# Side-chain edits to a nanobody directed at a colicin D immunity protein domain

The target is a bacterial colicin D immunity protein domain-containing protein.

Target sequence: MSADQRHILRGMLERFVRGDDQSLRFTNEIEILVRTQFRDAEFYEELSYNLATYSPGGGDHLIDEKELARELSLLIAGPLADPPGGAPN

Starting nanobody binder, numbered sequentially along the chain: QVQLVESGGGLVQPGGSLRLSCAASGRDLEVAQMNWVRQPPGKGLEWVSGILSISGVTTYADSVEGRFTIIRDNDKKMVYLQMTSLKTEDTAVYYCARTYPRSDDYDYEGQGTQVTVSS

Computed backbone of the complex, before any changes:
């Protein structure tokens, strides 16, 4: 997993969390990136599951935009957090 | 009928440049990534580069990063591979291929285009 690919994934997750694009078409692209470039990452199984169960508006046994955004925010703050290279604030 | 037509290959010296073209058609809503894959002589297929349909995010194999650039032209339904600093190791038949969500298979049906890097 390269640092460049890690920044790309983080950016896509942030776009979802901000509400810039929460469409199924966009989350399908996140799924492809995760499956092709992050298969060995510790977060792979959980992220893949959440992406597979996501549907805009939710549904029976499906998660909605808010639920997915919460799960993605945890990844952004944890495994995908920027290293402390620059001073925050 | 799938319209994946590769072109632009040829014979080039090491350090040279080439631009491959892929004419791709069909509905973009269901295709999530376009790819270049290559088959070196006597070897299996090797993924080279991909571009995601909606976001435009590009990815590259380590062996080509910094030398190759994948480009999508949505108006013409074309995908290109701009190759620079070519090495003899880049000699292969290059194919354009699709990746669909939740499928590990590449979808390629073109004849490919031969790139030969030789002194």
């Amino acid at each position: 997993m390269s640092a460049d690919q890690r920044h790309i994934l983080r950016g896509m997750l942030e776009r979802f969390v901000r509400g810039d694009d929460q469409s199924l078409r966009f989350t399908n692209e996140i799924e492809i990136l995760v499956r092709t470039q992050f298969r060995d990452a510790e977060f792979y199984e959980e992220l893949s599951y959440n992406l597979a169960t996501y549907s805009p508006g939710g549904g029976d046994h499906l998660i909605d935009e808010k639920e997915l955004a919460r799960e993605l925010s945890l990844l952004i703050a944890g495994p995908l957090a920027d290293p402390p290279g620059g001073a925050p604030n | 009928q799938v319209q994946l037509v590769e072109s632009g290959g040829g014979l080039v010296q090491p350090g040279g440049s080439l631009r491959l073209s892929c004419a791709a058609s069909g509905r973009d809503l269901e295709v999530a990534q376009m790819n270049w894959v290559r088959q070196p002589p006597g070897k299996g297929l090797e993924w080279v580069s991909g571009i995601l349909s909606i976001s435009g995010v590009t990815t590259y194999a380590d062996s080509v990063e910094g030398r190759f650039t994948i480009i999508r032209d949505n108006d013409k339904k074309m995908v290109y591979l701009q190759m620079t600093s070519l090495k003899t190791e880049d000699t292969a038949v290059y194919y354009c291929a699709r990746t669909y969500p939740r499928s590990d298979d590449y979808d390629y049906e073109g004849q490919g285009t031969q790139v030969t890097v030789s002194s």

All structures, and all judgments of whether binding rises, falls or holds, are computed rather than measured.

Trial 1. Together, L52→G and I54→G in the binder's CDR2 loop are predicted to weaken binding. L52 originally lies against target E29 and I32, and I54 against target R25 and E29. With glycines, the binder has no reliable placement, probably because it loses nonpolar surface and the loop becomes more flexible.

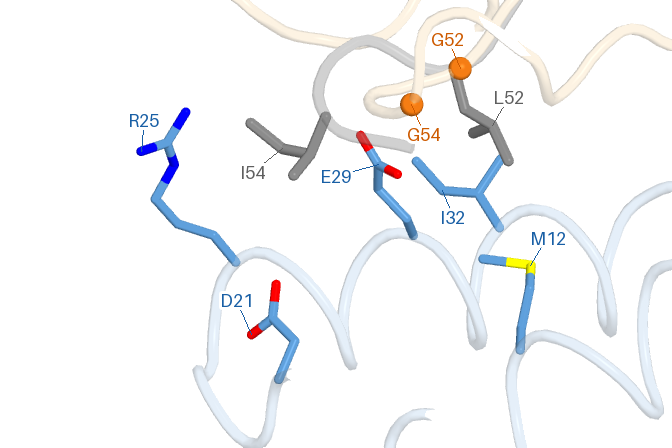
L52→G and I54→G overlaid on the earlier pose near target R25, E29 and I32, with old side chains gray, new ones orange and target residues blue. The close-ups each come from a single predicted structure, whose polar contacts are dashed; some don't hold up in repeat predictions, and the text doesn't count them.

Trial 2. The calculation disfavors L52→R with S55→I. The original S55 forms both backbone and side-chain hydrogen bonds with target E29. No dependable complex emerges, plausibly because isoleucine lacks serine's hydroxyl and arginine brings a charge beside the nonpolar target I32.

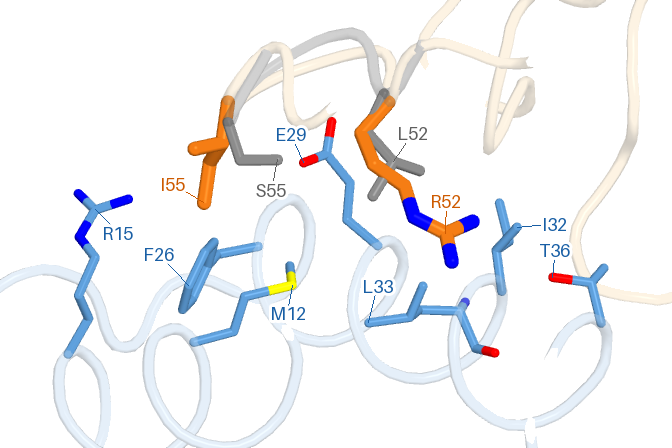
L52→R and S55→I overlaid on the earlier pose near target M12, E29 and I32.

Trial 3. Q33→E in CDR1 and T99→Y in CDR3 are predicted to weaken binding. Beforehand, Q33 rests on target I32, which T99 only grazes. The variant's position is uncertain, but a new charge and a bulky ring may both be awkward around this hydrophobic residue.

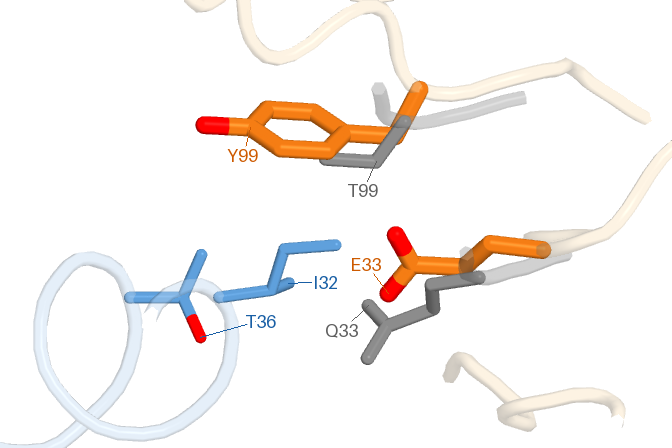
Q33→E and T99→Y with target I32 and T36.

Trial 4. The pair A32→K and T58→A is disfavored by the calculation. Binder A32 sits against target I32, whereas T58 has no consistent partner. The variant cannot be placed with confidence, perhaps because a long, charged lysine does not fit where alanine does.

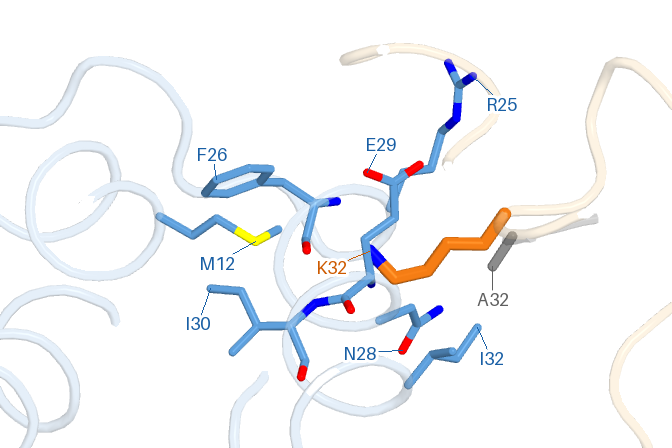
A32→K overlaid on the earlier pose near target N28, E29 and I32.

Trial 5. S53→T and I54→L in CDR2 are predicted to strengthen binding, and both are carried forward. L54 preserves the packing against target R25 and E29 and the backbone hydrogen bond to E29, although T53 loses its own bond to that glutamate. Binder V31 newly meets target R25, N28 and E29, suggesting that CDR1 settles more closely against the helix.

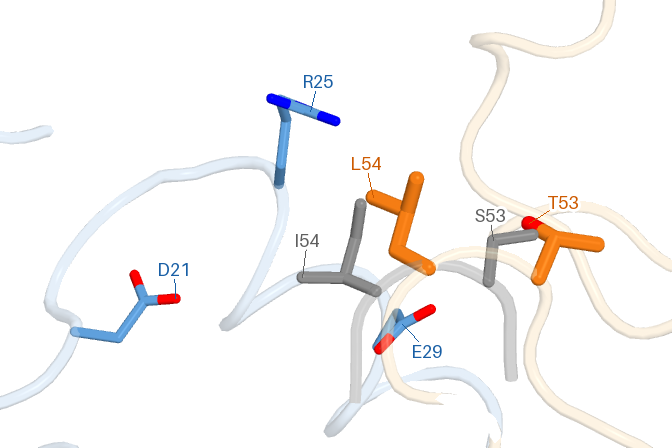
S53→T and I54→L with target D21, R25 and E29.

Trial 6. Relative to the best design so far, V31→Q with T58→M is disfavored by the calculation. Valine's packing against target R25, N28 and E29 gives way to glancing contacts, M58 finds no stable partner, and binder W47 leaves target Q37. A compact nonpolar side chain appears to suit position 31 better than a flexible amide.

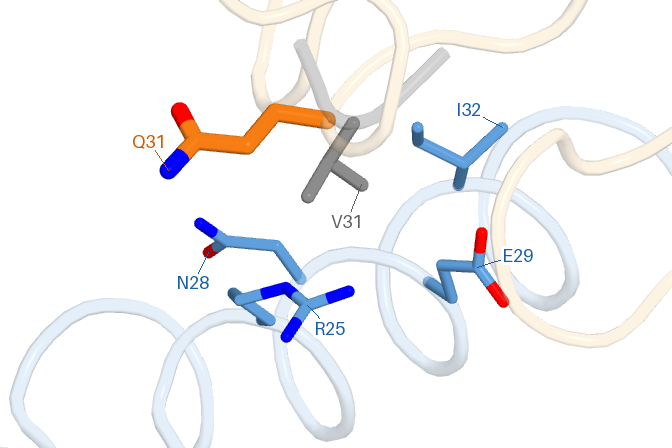
V31→Q with target R25, N28, E29 and I32.

Trial 7. L54→V and D104→N are predicted to weaken binding greatly. Asparagine lacks the charge behind D104's salt bridges to target R35 and R39, and valine has less reach than leucine toward target R25 and E29. Either loss could explain why no convincing bound arrangement remains.

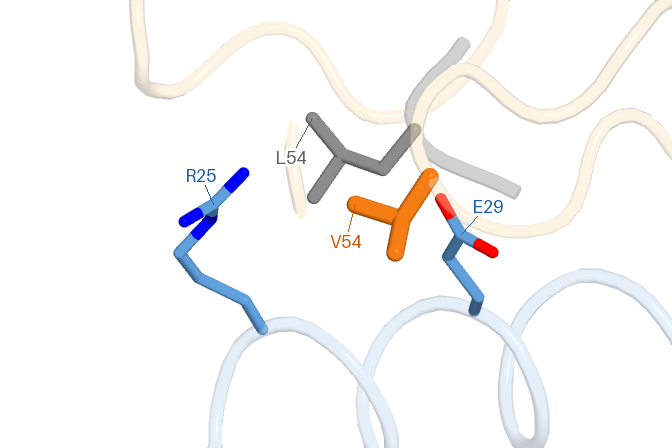
L54→V with target R25 and E29.

Trial 8. The calculation strongly disfavors R102→K with D104→G, both in CDR3. Before the edits, R102 hydrogen-bonds to target N28 and lies against target E31, while D104 pairs with target R35 and R39. The variant has no trustworthy pose. Losing the aspartate is again a likely cause, though lysine may also be a poor substitute for arginine.

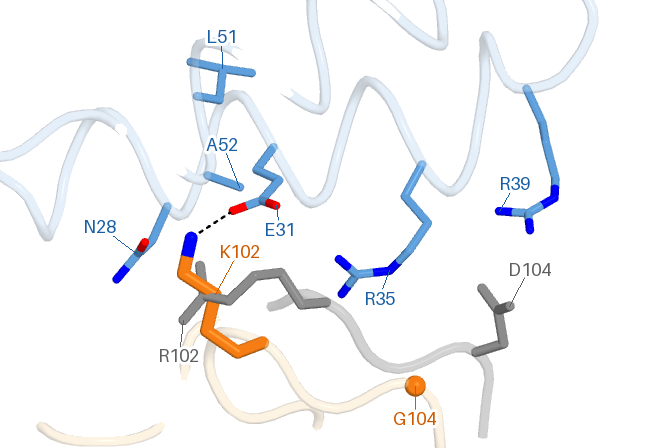
R102→K and D104→G with target N28, E31, R35 and R39.

Trial 9. Weaker binding is predicted for S103→R with D104→Y. Position 103 keeps its backbone hydrogen bond to target R35, and tyrosine leans on that arginine, but both salt bridges disappear. Binder L54 gains target F26 while V31 loses its packing. Aromatic contact seems not to make up for charge pairing.

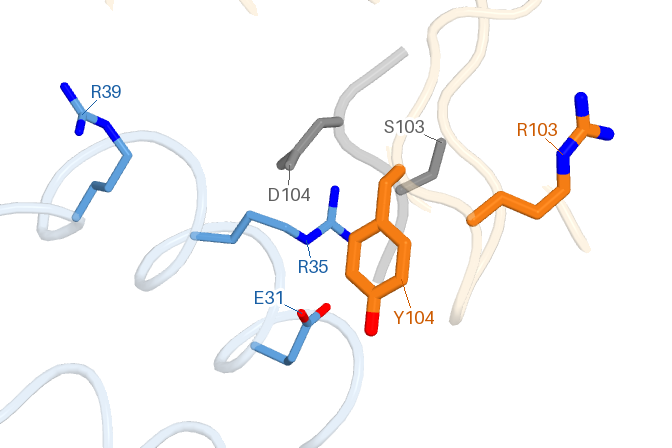
S103→R and D104→Y with target E31, R35 and R39.

Trial 10. L52→N combined with S103→T is heavily disfavored by the calculation. L52 previously covers target E29 and I32, and S103 makes a backbone hydrogen bond to target R35. The new interface is unresolved. A polar amide may suit the leucine's site poorly, although threonine's branching could also disturb CDR3.

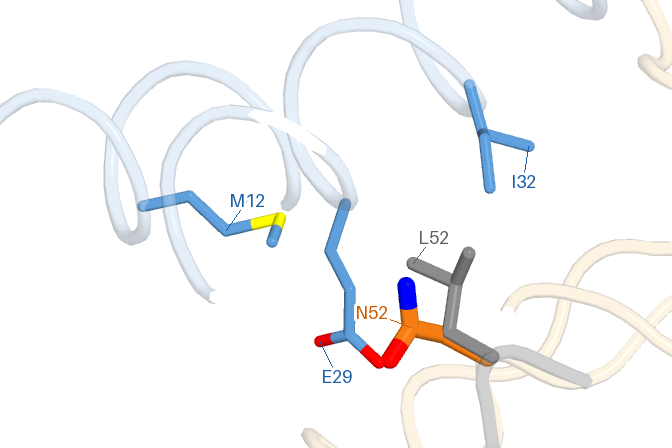
L52→N overlaid on the earlier pose near target M12, E29 and I32.

Trial 11. T53→E and L54→I are predicted to weaken binding. I54 retains leucine's contacts, and E53 even gains a backbone hydrogen bond to target E29, so the contacts do not explain the result. Repulsion between the two glutamates is one possibility.

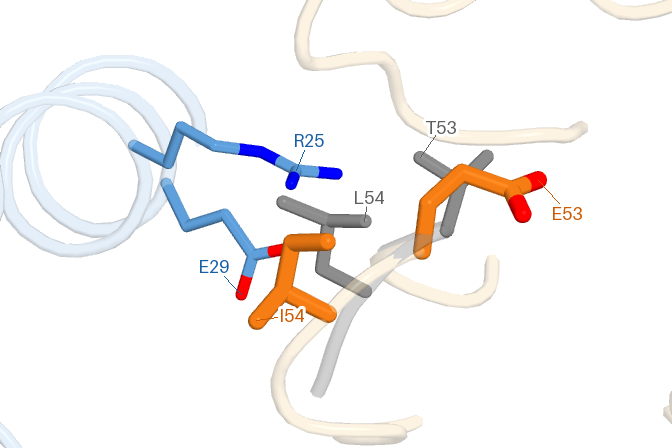
T53→E and L54→I with target R25 and E29.

Trial 12. The calculation favors Q33→L with T59→L, and both enter the best design so far. Binder L33 stays against target I32, while L59, just past CDR2, keeps target Q37 and also reaches target L33. Binder L54 gains target F26, although W47 leaves target Q37. Better matching of hydrophobic surfaces is the likely benefit, but neither edit can be credited alone.

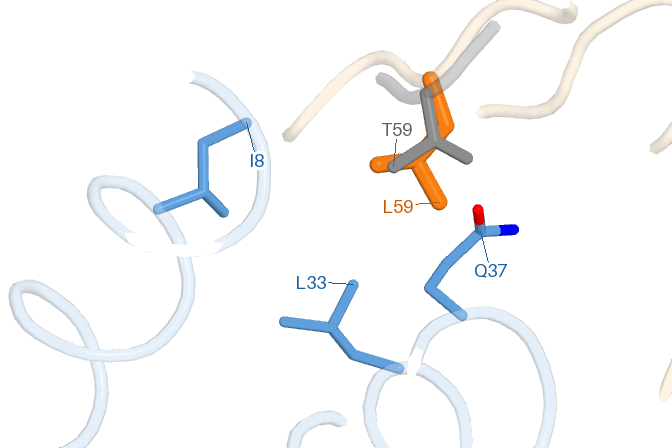
T59→L with target I8, L33 and Q37.

Trial 13. Much weaker binding is predicted for T53→D with S103→D. D53 keeps the backbone hydrogen bond that T53 now makes to target E29, but D103 loses the bond to target R35, and binder R102 detaches from target E31. The added carboxylates may be repelled by these two target glutamates.

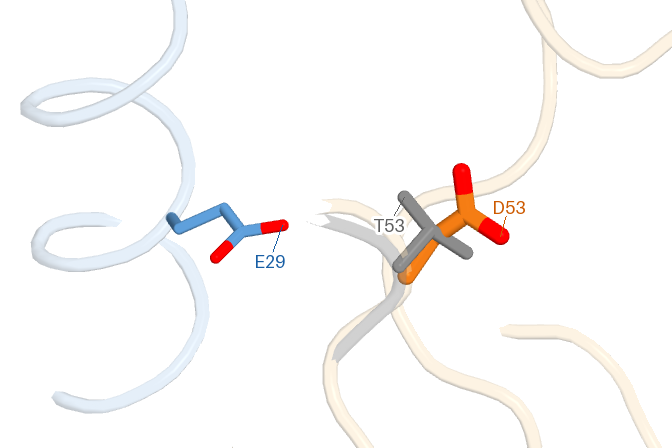
T53→D with target E29.

Trial 14. L29→D with L54→I leaves predicted binding essentially unchanged, and neither edit is kept. Binder position 29 gives up only a marginal contact with target R25. I54 loses target F26, while binder L33 gains target T36 and W47 regains target Q37, changes that may offset one another. This tolerance of isoleucine points to T53→E as the likelier liability in trial 11.

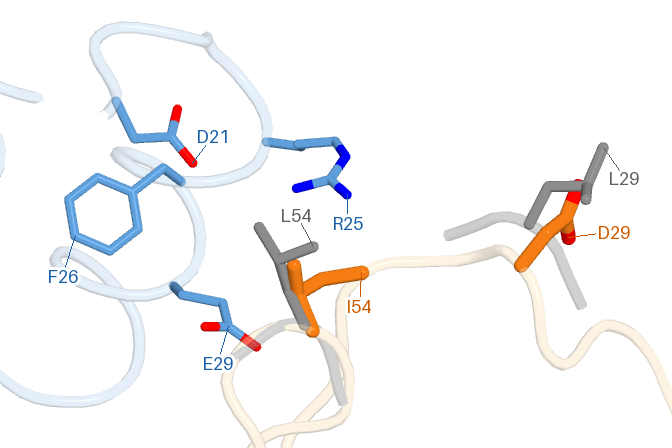
L29→D and L54→I with target D21, R25, F26 and E29.

Trial 15. The calculation strongly disfavors S55→N with L59→K. The edits replace a serine hydrogen-bonded to target E29 and a leucine nestled against target L33 and Q37, leaving no well-defined complex. Asparagine may not reproduce serine's bonding geometry, and lysine puts a charge at a partly hydrophobic site.

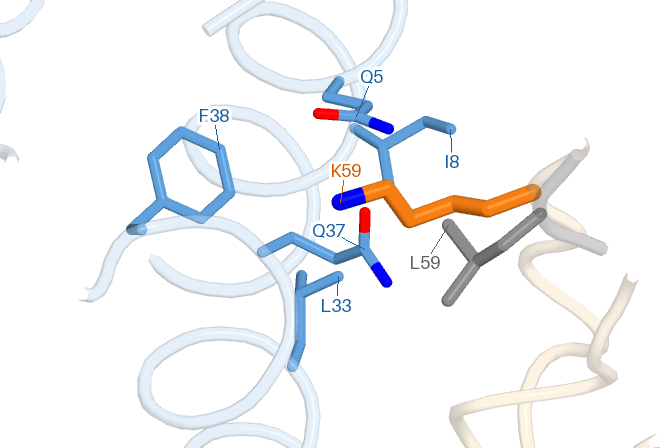
L59→K overlaid on the earlier pose near target I8, L33 and Q37.

Trial 16. T58→K and Y100→R are predicted to strengthen binding, and both are retained. K58 still only brushes target I8, and R100 keeps the backbone hydrogen bond to target R35, so the local contacts explain little. Binder L52 does gain target M12, and the added positive charge may complement a target that is acidic overall.

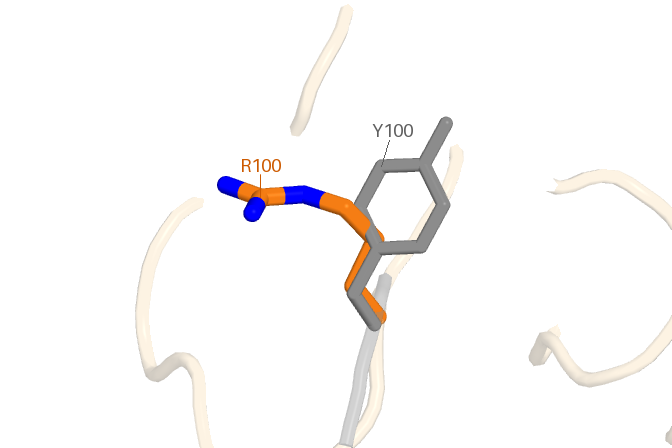
Y100→R, with no target residue near enough to be drawn.

Trial 17. L33→Q with T53→E is strongly disfavored by the calculation. E53 forms a salt bridge to target R25, yet the binder shifts, Q33 keeps target I32 but loses T36, and V31 leaves target R25, N28 and E29. The new ion pair apparently cannot repay the lost packing.

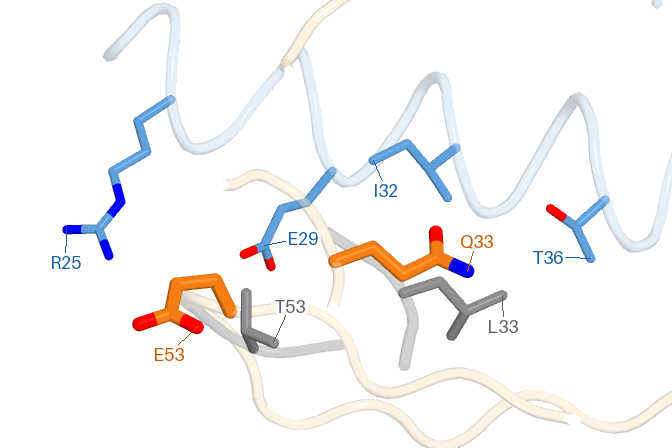
L33→Q and T53→E with target R25, E29, I32 and T36.

Trial 18. L52→Y and L54→H are predicted to weaken binding substantially. Between them, the leucines cover target M12, R25, F26, E29 and I32. In the variant's displaced pose, Y52 merely skims target E31, and H54 target L24 and N28, while binder T53, V57 and L59 also lose contacts. The rigid rings probably fit poorly in the leucines' space.

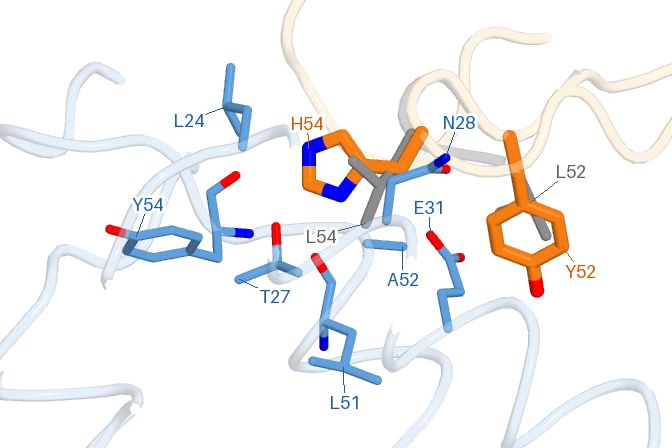
L52→Y and L54→H near target L24, N28 and E31, with the old binder overlaid on the new pose.

The best design overall comes from trial 16 and carries Q33→L, S53→T, I54→L, T58→K, T59→L and Y100→R. The calculation favors it far above the starting nanobody and models its interface with confidence.

Final sequence: QVQLVESGGGLVQPGGSLRLSCAASGRDLEVALMNWVRQPPGKGLEWVSGILTLSGVKLYADSVEGRFTIIRDNDKKMVYLQMTSLKTEDTAVYYCARTRPRSDDYDYEGQGTQVTVSS

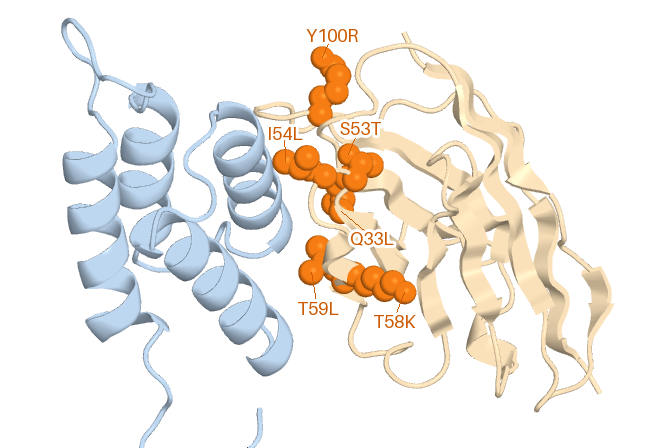
The final complex, with the target pale blue, the binder pale orange and side chains that differ from the start as orange spheres.

Because the edits come in pairs, preferences at single positions remain inferences. The predictions favor aliphatic side chains along the target's helical face from R25 to Q37: valine at binder position 31 and leucines at 33, 52, 54 and 59, supported by V57 against target I8 and P101 against target N28 and I32. They also favor two polar anchors. Binder residues 53 to 55 hydrogen-bond to target E29, aided by serine's small hydroxyl side chain at 55. In CDR3, an aspartate at 104 pairs with target R35 and R39, alongside backbone hydrogen bonds from positions 100, 102 and 103. Basic residues are favored jointly at binder positions 58 and 100.

The predictions argue against removing the binder's charge at 104, adding acids at 33, 53 or 103, placing lysine at 32 or 59, and exchanging the leucines at 52 and 54 for smaller, polar or aromatic side chains.